Designing a nanobody against a bacterial aldehyde-activating protein

The target is a bacterial aldehyde-activating protein: MTKRTAACSCGQLHLACNGEPVRISICHCLECQKRTGSIFGAQARYPREQVTIEGDSSQWTRRGDSGESATFHFCPTCGATVYWEPNAMPGFVSVAVGAFADPAFPPPYVSVYEERVHPWALALGELPLERHF

The starting nanobody, numbered sequentially rather than by an antibody scheme: DVQLVESGGGLVQPGGSLRLSCAASGFTISNSVMGWFRQAPGKEREFIGAIFGRTDYKFYAISEKGRFTISRDNSKNTLYLQMNSLRPEDTAVYYCAKDRGFADLSEDSVDYWGQGTLVTVSS

Backbone model:
Amino acid sequence: MTKRTAACSCGQLHLACNGEPVRISICHCLECQKRTGSIFGAQARYPREQVTIEGDSSQWTRRGDSGESATFHFCPTCGATVYWEPNAMPGFVSVAVGAFADPAFPPPYVSVYEERVHPWALALGELPLERHF
Amino acid sequence: DVQLVESGGGLVQPGGSLRLSCAASGFTISNSVMGWFRQAPGKEREFIGAIFGRTDYKFYAISEKGRFTISRDNSKNTLYLQMNSLRPEDTAVYYCAKDRGFADLSEDSVDYWGQGTLVTVSS
């Protein structure tokens, strides 16, 4: 059985995630952009029974565009949001893909709210970027 | 065009069983979150359960746990709901639903509904 660890930047808030997520997605809604300070949110959804949570979290509850609320958990020490719980789906936990800090994490296969996308984000590999290693 | 066509409803005695079918066209159910809902007369449409297409993970409302089973046949692009130990309170119109991509497991996340199939459980 696959086991992955997601954590905040300082490590004190962390999750042991067993098995595979049931869904991996990116969300372009403006609230996900604000929350991440980035151009979209990337998350993996796990059944609650597959996740063990350790460390302290601060919480913030937000009502989403669909009318559903979600409770976000972030590290009170370093500020990183690691996971959230959609209040309409108490059997699931959403985990920030970036919190795994693993470039080998499986790619998303769902993209939502694309009417809010930064258009260049859909074609990153085609941008004339200066590349540094 | 996306279409969902339910079948298999009908009259059944209490304690009986029915299997509902939902034939999908215009998309591949194996890549979607698919769900079953029902609406009893005079009541709001309520969630029964869903299947996550990519992982085959199944999730059920607590009230229906153990009596209803969701399955699918990807070669026929068809979703099923097996209903056992039926009771008069299971009388409702049953709907197949395709999630629009949010997987909220609520009416708000559904983009396509079937027309529904009536299940009547009477003594």

All structures and binding effects described here are computed, and none has been measured.

Q: What does R54Y/F102G do to the starting nanobody?

A: Predicted affinity is lower, so the start remains the reference, the best design so far. The step exchanges a positive charge in the binder's CDR2 loop for an aromatic ring and removes a ring from CDR3. Neither design has a reliably modelled position on the target, so contacts cannot explain the difference.

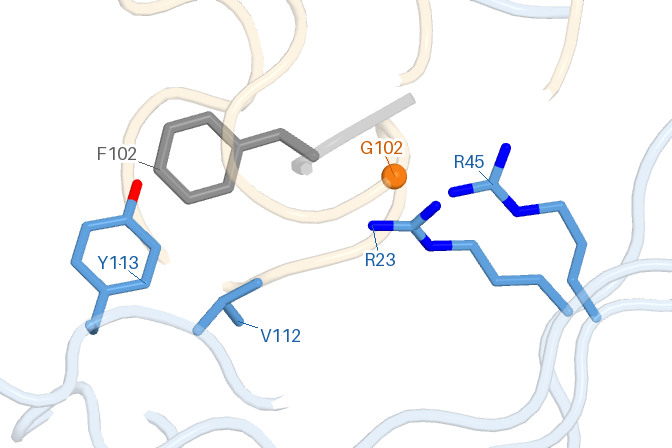
F102G near target R23, R45, V112 and Y113, with the old side chain in gray, the new in orange and target residues in blue. Dashes in these pictures mark polar contacts in a single prediction; the discussion ignores those that don't recur across predictions.

Q: How does F102L/A103G/L105F/S106L, all within CDR3, compare?

A: It scores below the reference and is dropped. These substitutions redistribute hydrophobic bulk along the loop and add a flexible glycine, but the binder's placement stays too uncertain for a structural explanation.

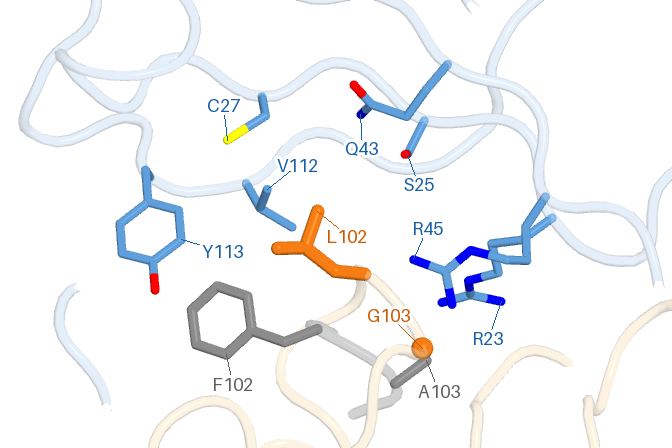
F102L and A103G amid target residues including R23, R45, V112 and Y113.

Q: What happens with G53F in CDR2?

A: Computed binding goes up sharply, and G53F is carried forward in a new reference. The binder now takes a well-defined position on the target, although F53 itself makes no consistent contact there. The benefit may therefore be indirect: replacing glycine restricts the backbone, which could favor a loop shape that lets neighboring residues engage.

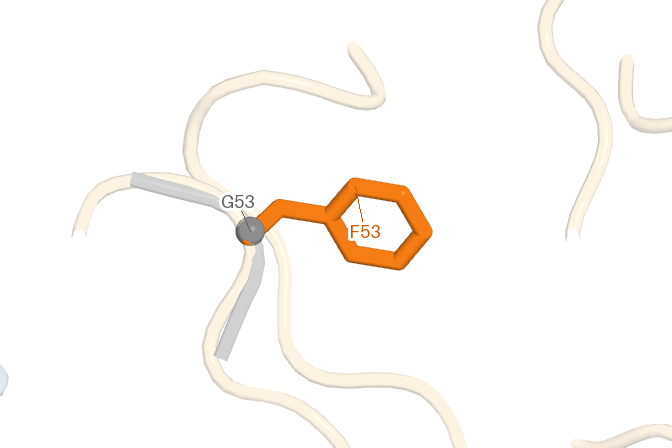
G53F, with no target residue near enough to be drawn.

Q: What does R54Y do next to the new phenylalanine?

A: The predicted effect is strongly negative, and R54 stays. In the reference, this arginine lies against target Y109; with tyrosine, the binder no longer has a dependable placement. An arginine can offer an aromatic ring both a long flexible chain and a positive charge, which may suit this spot better than another ring.

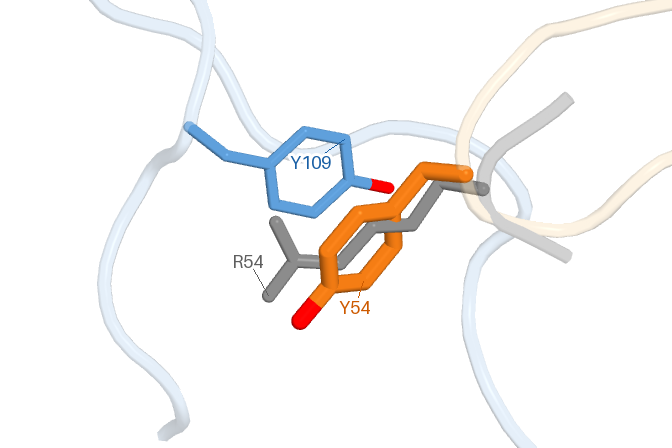
R54Y beside target Y109.

Q: How does D104Y/S106T in CDR3 fare?

A: Predicted affinity is higher, and both substitutions join the reference. Binder D104 places a negative charge near the similarly charged target E68, whereas Y104 rests against target S66, E68 and P86. T106 keeps the serine's hydrogen bond to E68 and adds packing against it. Elsewhere, binder F102 gains contact with target S66, while binder L105 leaves target M89. Less repulsion and a closer fit plausibly explain the gain, though neither substitution is tested alone.

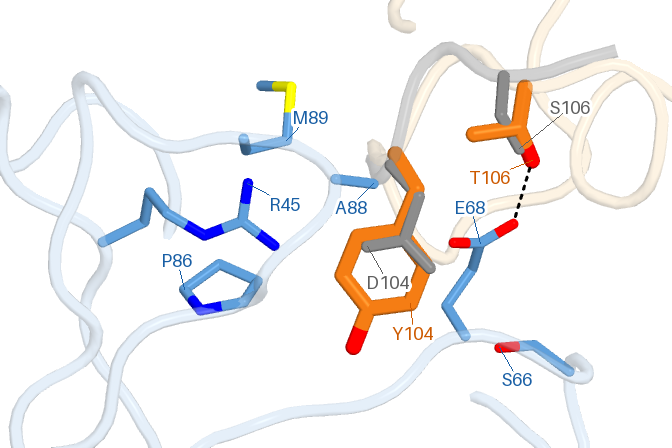
D104Y and S106T with target residues including S66, E68 and P86.

Q: What follows from N31S/F102L/A103G/Y104D?

A: Computed binding goes down steeply, leaving the reference as it is. In CDR1, S31 retains a backbone hydrogen bond to target R23 but loses the asparagine's contact with target Y109. L102 touches target C27 and V112, giving up S66, Y113 and the backbone hydrogen bond to R45. G103 lacks the methyl group that alanine sets against target R23, and binder T106 loses its bond to target E68. D104 trades the tyrosine's packing for a salt bridge with target R45, and binder D108 bonds to target S66, but these gains apparently cannot offset the losses.

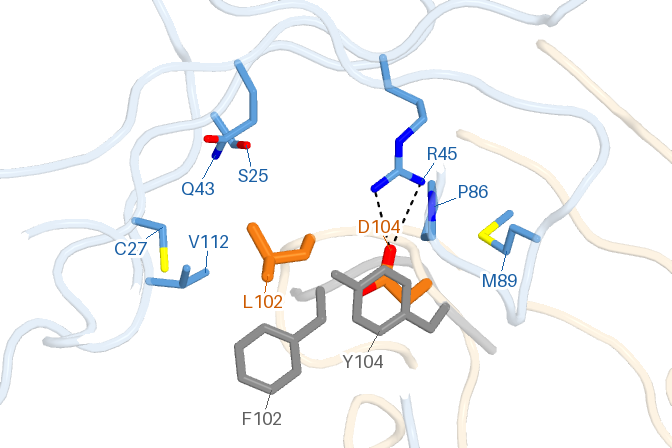
F102L and Y104D among target residues including C27, R45, P86 and V112.

Q: And what about V33E/F102Y/L105F/V110I?

A: This design scores above the reference and replaces it. In CDR1, V33 only leans on target R23, while E33 forms a salt bridge with it. Y102 preserves the backbone bond to target R45 and the packing on V112 and Y113, though not on S66. F105 reaches target M89, a good hydrophobic partner for a ring, and binder position 110 makes no lasting contact before or after. Binder F53 now settles against target Y109 and V110, as binder N31 lets go of target R23 and Y109. The charge pairing and added packing are likely contributors, but their shares cannot be separated.

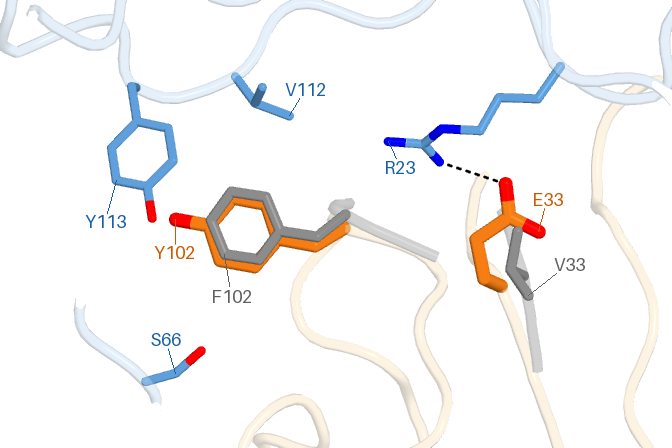
F102Y and V33E with target R23, S66, V112 and Y113.

Q: What is the effect of Y102L/Y104D?

A: Predicted affinity is about the same, and the reference is kept. L102 reproduces the tyrosine's backbone bond to target R45 and its packing on V112 and Y113. D104 hydrogen-bonds to target S66 in place of packing on E68, and binder T106 loses its bond to E68. L102 and D104 also appear in N31S/F102L/A103G/Y104D, so their tolerance here casts suspicion on N31S or A103G in that step, although the surrounding sequence differs.

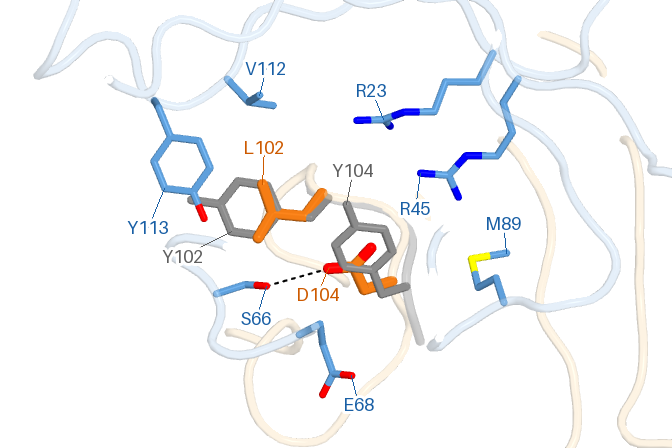
Y102L and Y104D near target residues including R45, S66, E68, V112 and Y113.

Q: Where does G101I/Y102F leave the design?

A: It scores below the reference and is set aside. I101 keeps the glycine's backbone hydrogen bond to target R23 and adds contact with V112, while F102 adds target S66 to the tyrosine's partners. Farther along CDR3, Y104 gains target A88 but F105 loses target M89. Bulk at 101 may shift the loop at a cost greater than the new contacts repay.

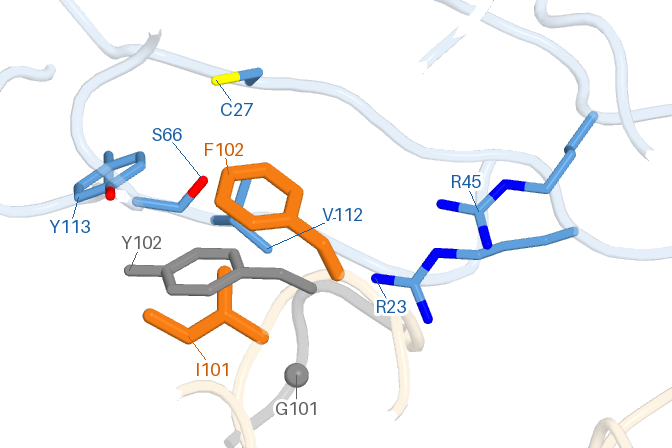
Y102F and G101I with target residues including R23, R45, S66 and V112.

Q: What comes of G101F/S109W?

A: Predicted affinity is far lower, and neither substitution is kept. In the reference, G101 bonds to target R23 through its backbone and binder S109 has no regular partner. With large rings at both CDR3 positions, the complex can no longer be modelled with confidence. Crowding is a possible cause, but there are no trustworthy contacts to confirm it.

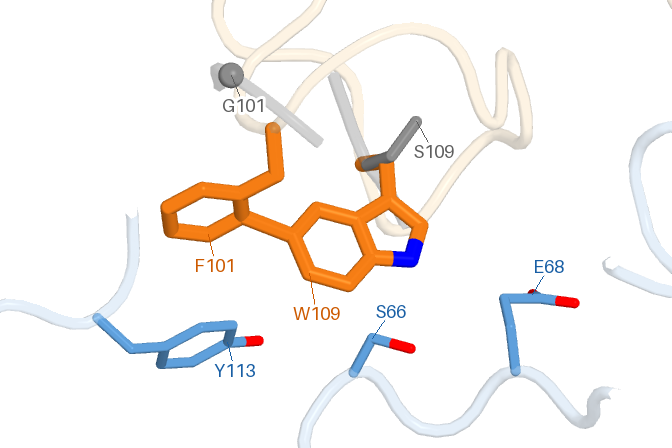
G101F and S109W with target S66, E68 and Y113.

Q: How does G101D behave on its own?

A: Computed binding goes down, so glycine stays. D101 maintains the backbone bond to target R23 without forming a salt bridge to it. Binder Y102 picks up target S66, and binder F105 again parts from target M89. Since the isoleucine design shows a similar shift, the loop may prefer having no side chain at 101.

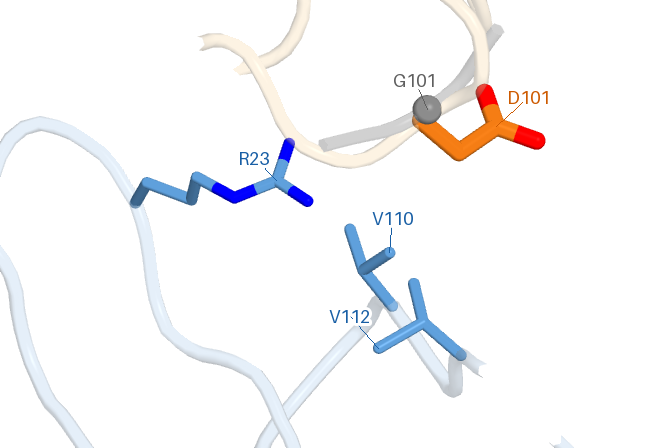
G101D near target R23, V110 and V112.

Q: What does F53A/R54G/Y102N/S109H bring?

A: The predicted effect is large and negative, and the reference stands. A53 loses the ring's contacts with target Y109 and V110, and G54 only grazes Y109. In CDR3, N102 hydrogen-bonds to target Y113 but leaves V112, while H109 bonds to and packs against target E68. Other contacts rearrange: binder F52 exchanges target R23 for M89, and binder Y57 loses its hydrogen bond to target E49. Stripping the CDR2 side chains probably outweighs the new polar contacts, in keeping with the earlier single substitutions at 53 and 54.

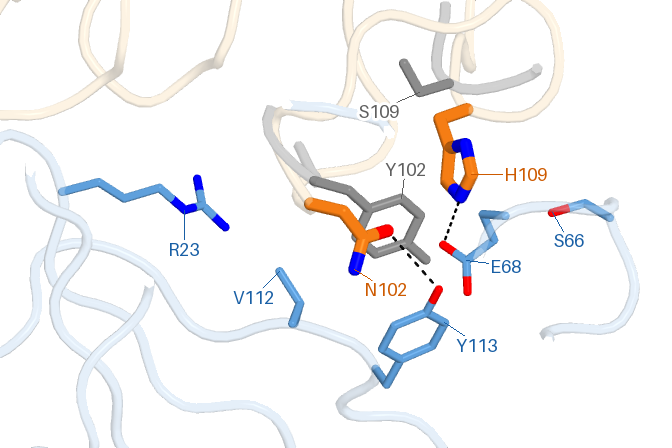
Y102N and S109H with target residues including E68, V112 and Y113.

Q: How does the binder respond to F52W/D108N?

A: It scores far below the reference, and the pair is discarded. F52 in CDR2 nestles among target V22, R23, R45 and F92; the larger W52 loses R23 and touches M89 instead. N108 removes a negative charge near target E68 and only brushes S66 and E68. Because easing that repulsion would be expected to help, a poor fit of tryptophan is the likelier cause, though this step does not isolate it.

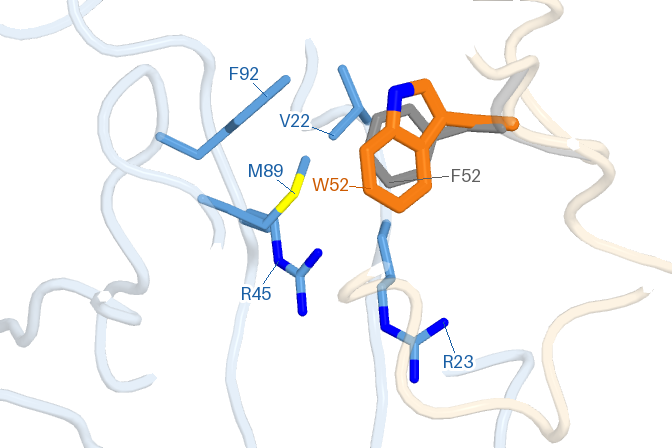
F52W among target V22, R23, R45, M89 and F92.

Q: What results from R54Y/Y102L/A103G/Y104F?

A: Predicted affinity is lower, so nothing is carried forward. Y54 still contacts target Y109, L102 adds a backbone bond to target R23, and F104 moves from target E68 to R45, S66 and A88. Binder F52 also gains target M89. However, G103 loses the packing on target R23, and binder T55 loses both its hydrogen bond and its packing with target V22. Those losses may dominate, and R54Y is already suspect from its test alone.

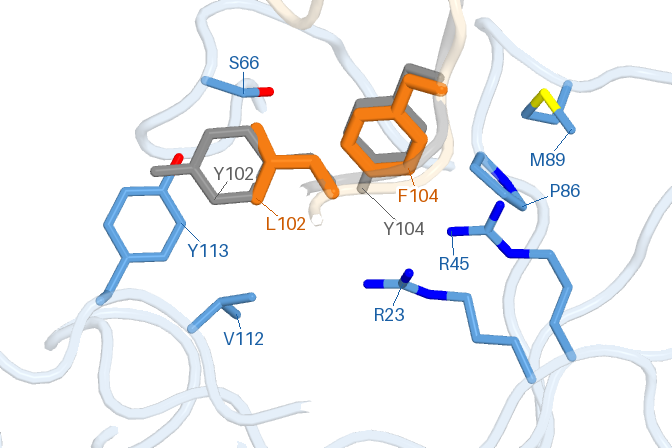
Y102L and Y104F near target residues including R23, R45, S66, V112 and Y113.

Q: What happens when CDR2 receives F52L/Y57W?

A: Computed binding goes down by a wide margin, and the reference is unchanged. L52 reaches only target V22, abandoning R23, R45 and F92. W57 covers target V22, P47 and F92 as tyrosine does, but loses the hydrogen bond to E49. Binder F105 also slips off target M89. Together with the F52W design, this suggests that phenylalanine has the size and shape suited to position 52, though the lost polar contact at 57 may matter too.

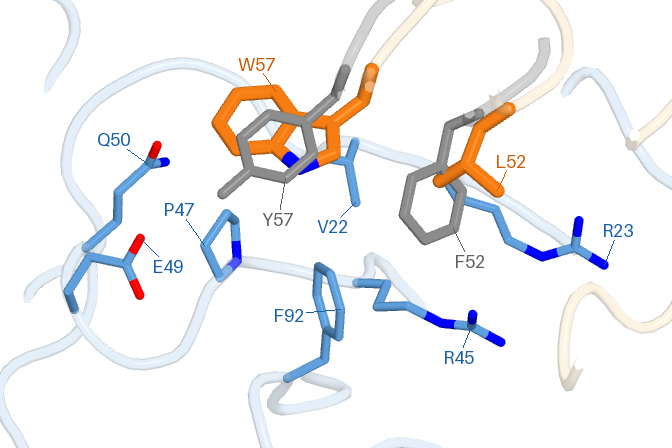
Y57W and F52L with target residues including V22, P47, E49 and F92.

Q: How does Y102V alone compare with the reference?

A: The predicted effect is roughly neutral, and tyrosine is retained. V102 keeps the backbone bond to target R45 and contact with Y113, but not V112. Binder T106 loses its bond to target E68, while binder D108 no longer sits near that like charge, changes that may offset each other. An aromatic ring appears unnecessary at 102.

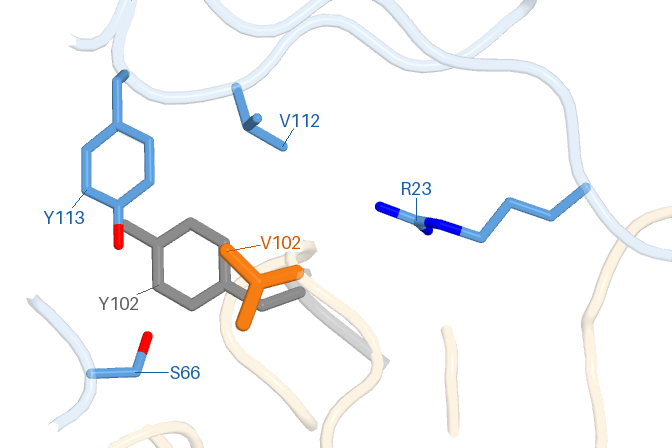
Y102V beside target R23, S66, V112 and Y113.

Q: What does Y102D/A103D do?

A: Predicted affinity is much lower, and the step is rejected. In the reference, both positions bond through their backbones to target R45, with Y102 against target V112 and Y113 and A103 against target R23. With the aspartates, no reliable binding arrangement emerges. Despite the nearby arginines, this stretch seems to need nonpolar packing, perhaps because adjacent charges are costly to withdraw from water.

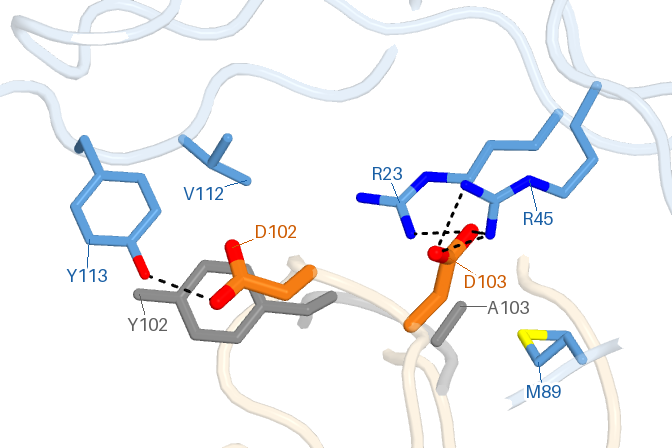
Y102D and A103D with target residues including R23, R45, V112 and Y113.

Q: How does Y102V/S109R turn out?

A: Computed binding goes down, and the reference holds. V102 keeps the tyrosine's contacts, and binder R109 forms a hydrogen bond to target Y113 that serine lacks. Yet binder F105 loses target M89, and binder T106 loses its bond to target E68. As Y102V alone changes little, S109R is the probable cause, possibly by drawing CDR3 away from its other partners.

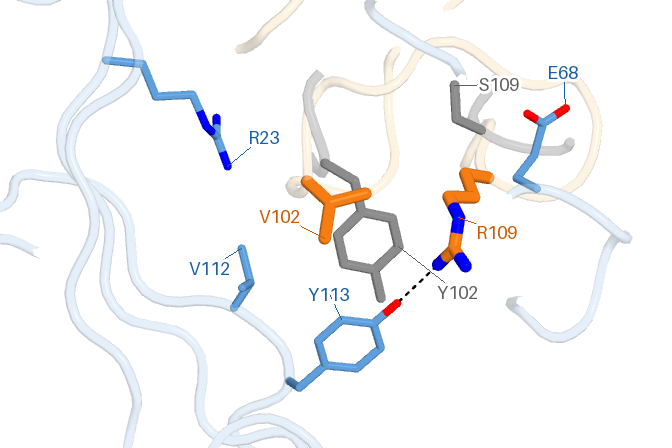
Y102V and S109R near target R23, E68, V112 and Y113.

Q: Which design is best overall?

A: It is the start with V33E/G53F/F102Y/D104Y/L105F/S106T/V110I. Its predicted affinity is far higher than that of the start, and its interface is modelled with confidence.

Its sequence is: DVQLVESGGGLVQPGGSLRLSCAASGFTISNSEMGWFRQAPGKEREFIGAIFFRTDYKFYAISEKGRFTISRDNSKNTLYLQMNSLRPEDTAVYYCAKDRGYAYFTEDSIDYWGQGTLVTVSS

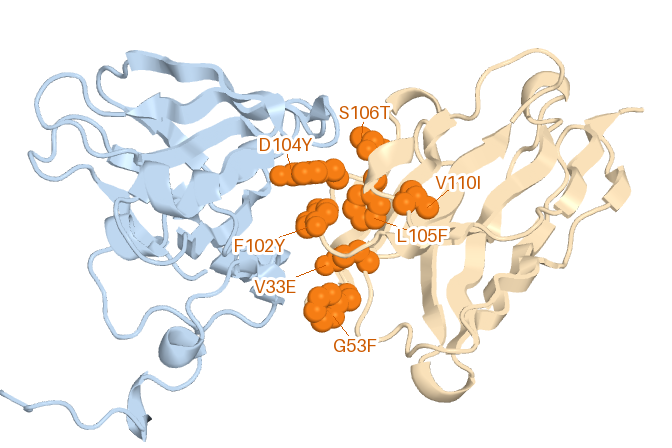
The whole final complex, with the target in pale blue, the binder in pale orange and side chains that differ from the start as orange spheres.

Q: What does this target want from a binder?

A: The predictions favor a largely aromatic CDR2. Binder F52 fits among target V22, R23, R45 and F92, while Y57 combines packing with a hydrogen bond to target E49. Binder T55 bonds to the backbone of target V22, and binder F59 covers target M89 and F92. Phenylalanine at 53 and arginine at 54, both against target Y109, have the strongest support from single substitutions.

In CDR3, they favor glycine at 101, a side chain capable of nonpolar packing at 102 and alanine at 103, presenting the backbone to target R23 and R45. Tyrosine, leucine and valine all appear acceptable at 102. Binder E33 pairing with target R23, F105 on target M89, and Y104 and T106 beside target E68 complete the preferred interface, although each arrives with other substitutions.

The predictions argue against adding a side chain at 101, shrinking 53 and 54, or putting tyrosine at 54. Designs that resize 52, place glycine at 103, enlarge binder position 109 or put aspartates at both 102 and 103 also score below their references. A new hydrogen bond or salt bridge seems of little use when it comes at the expense of established packing.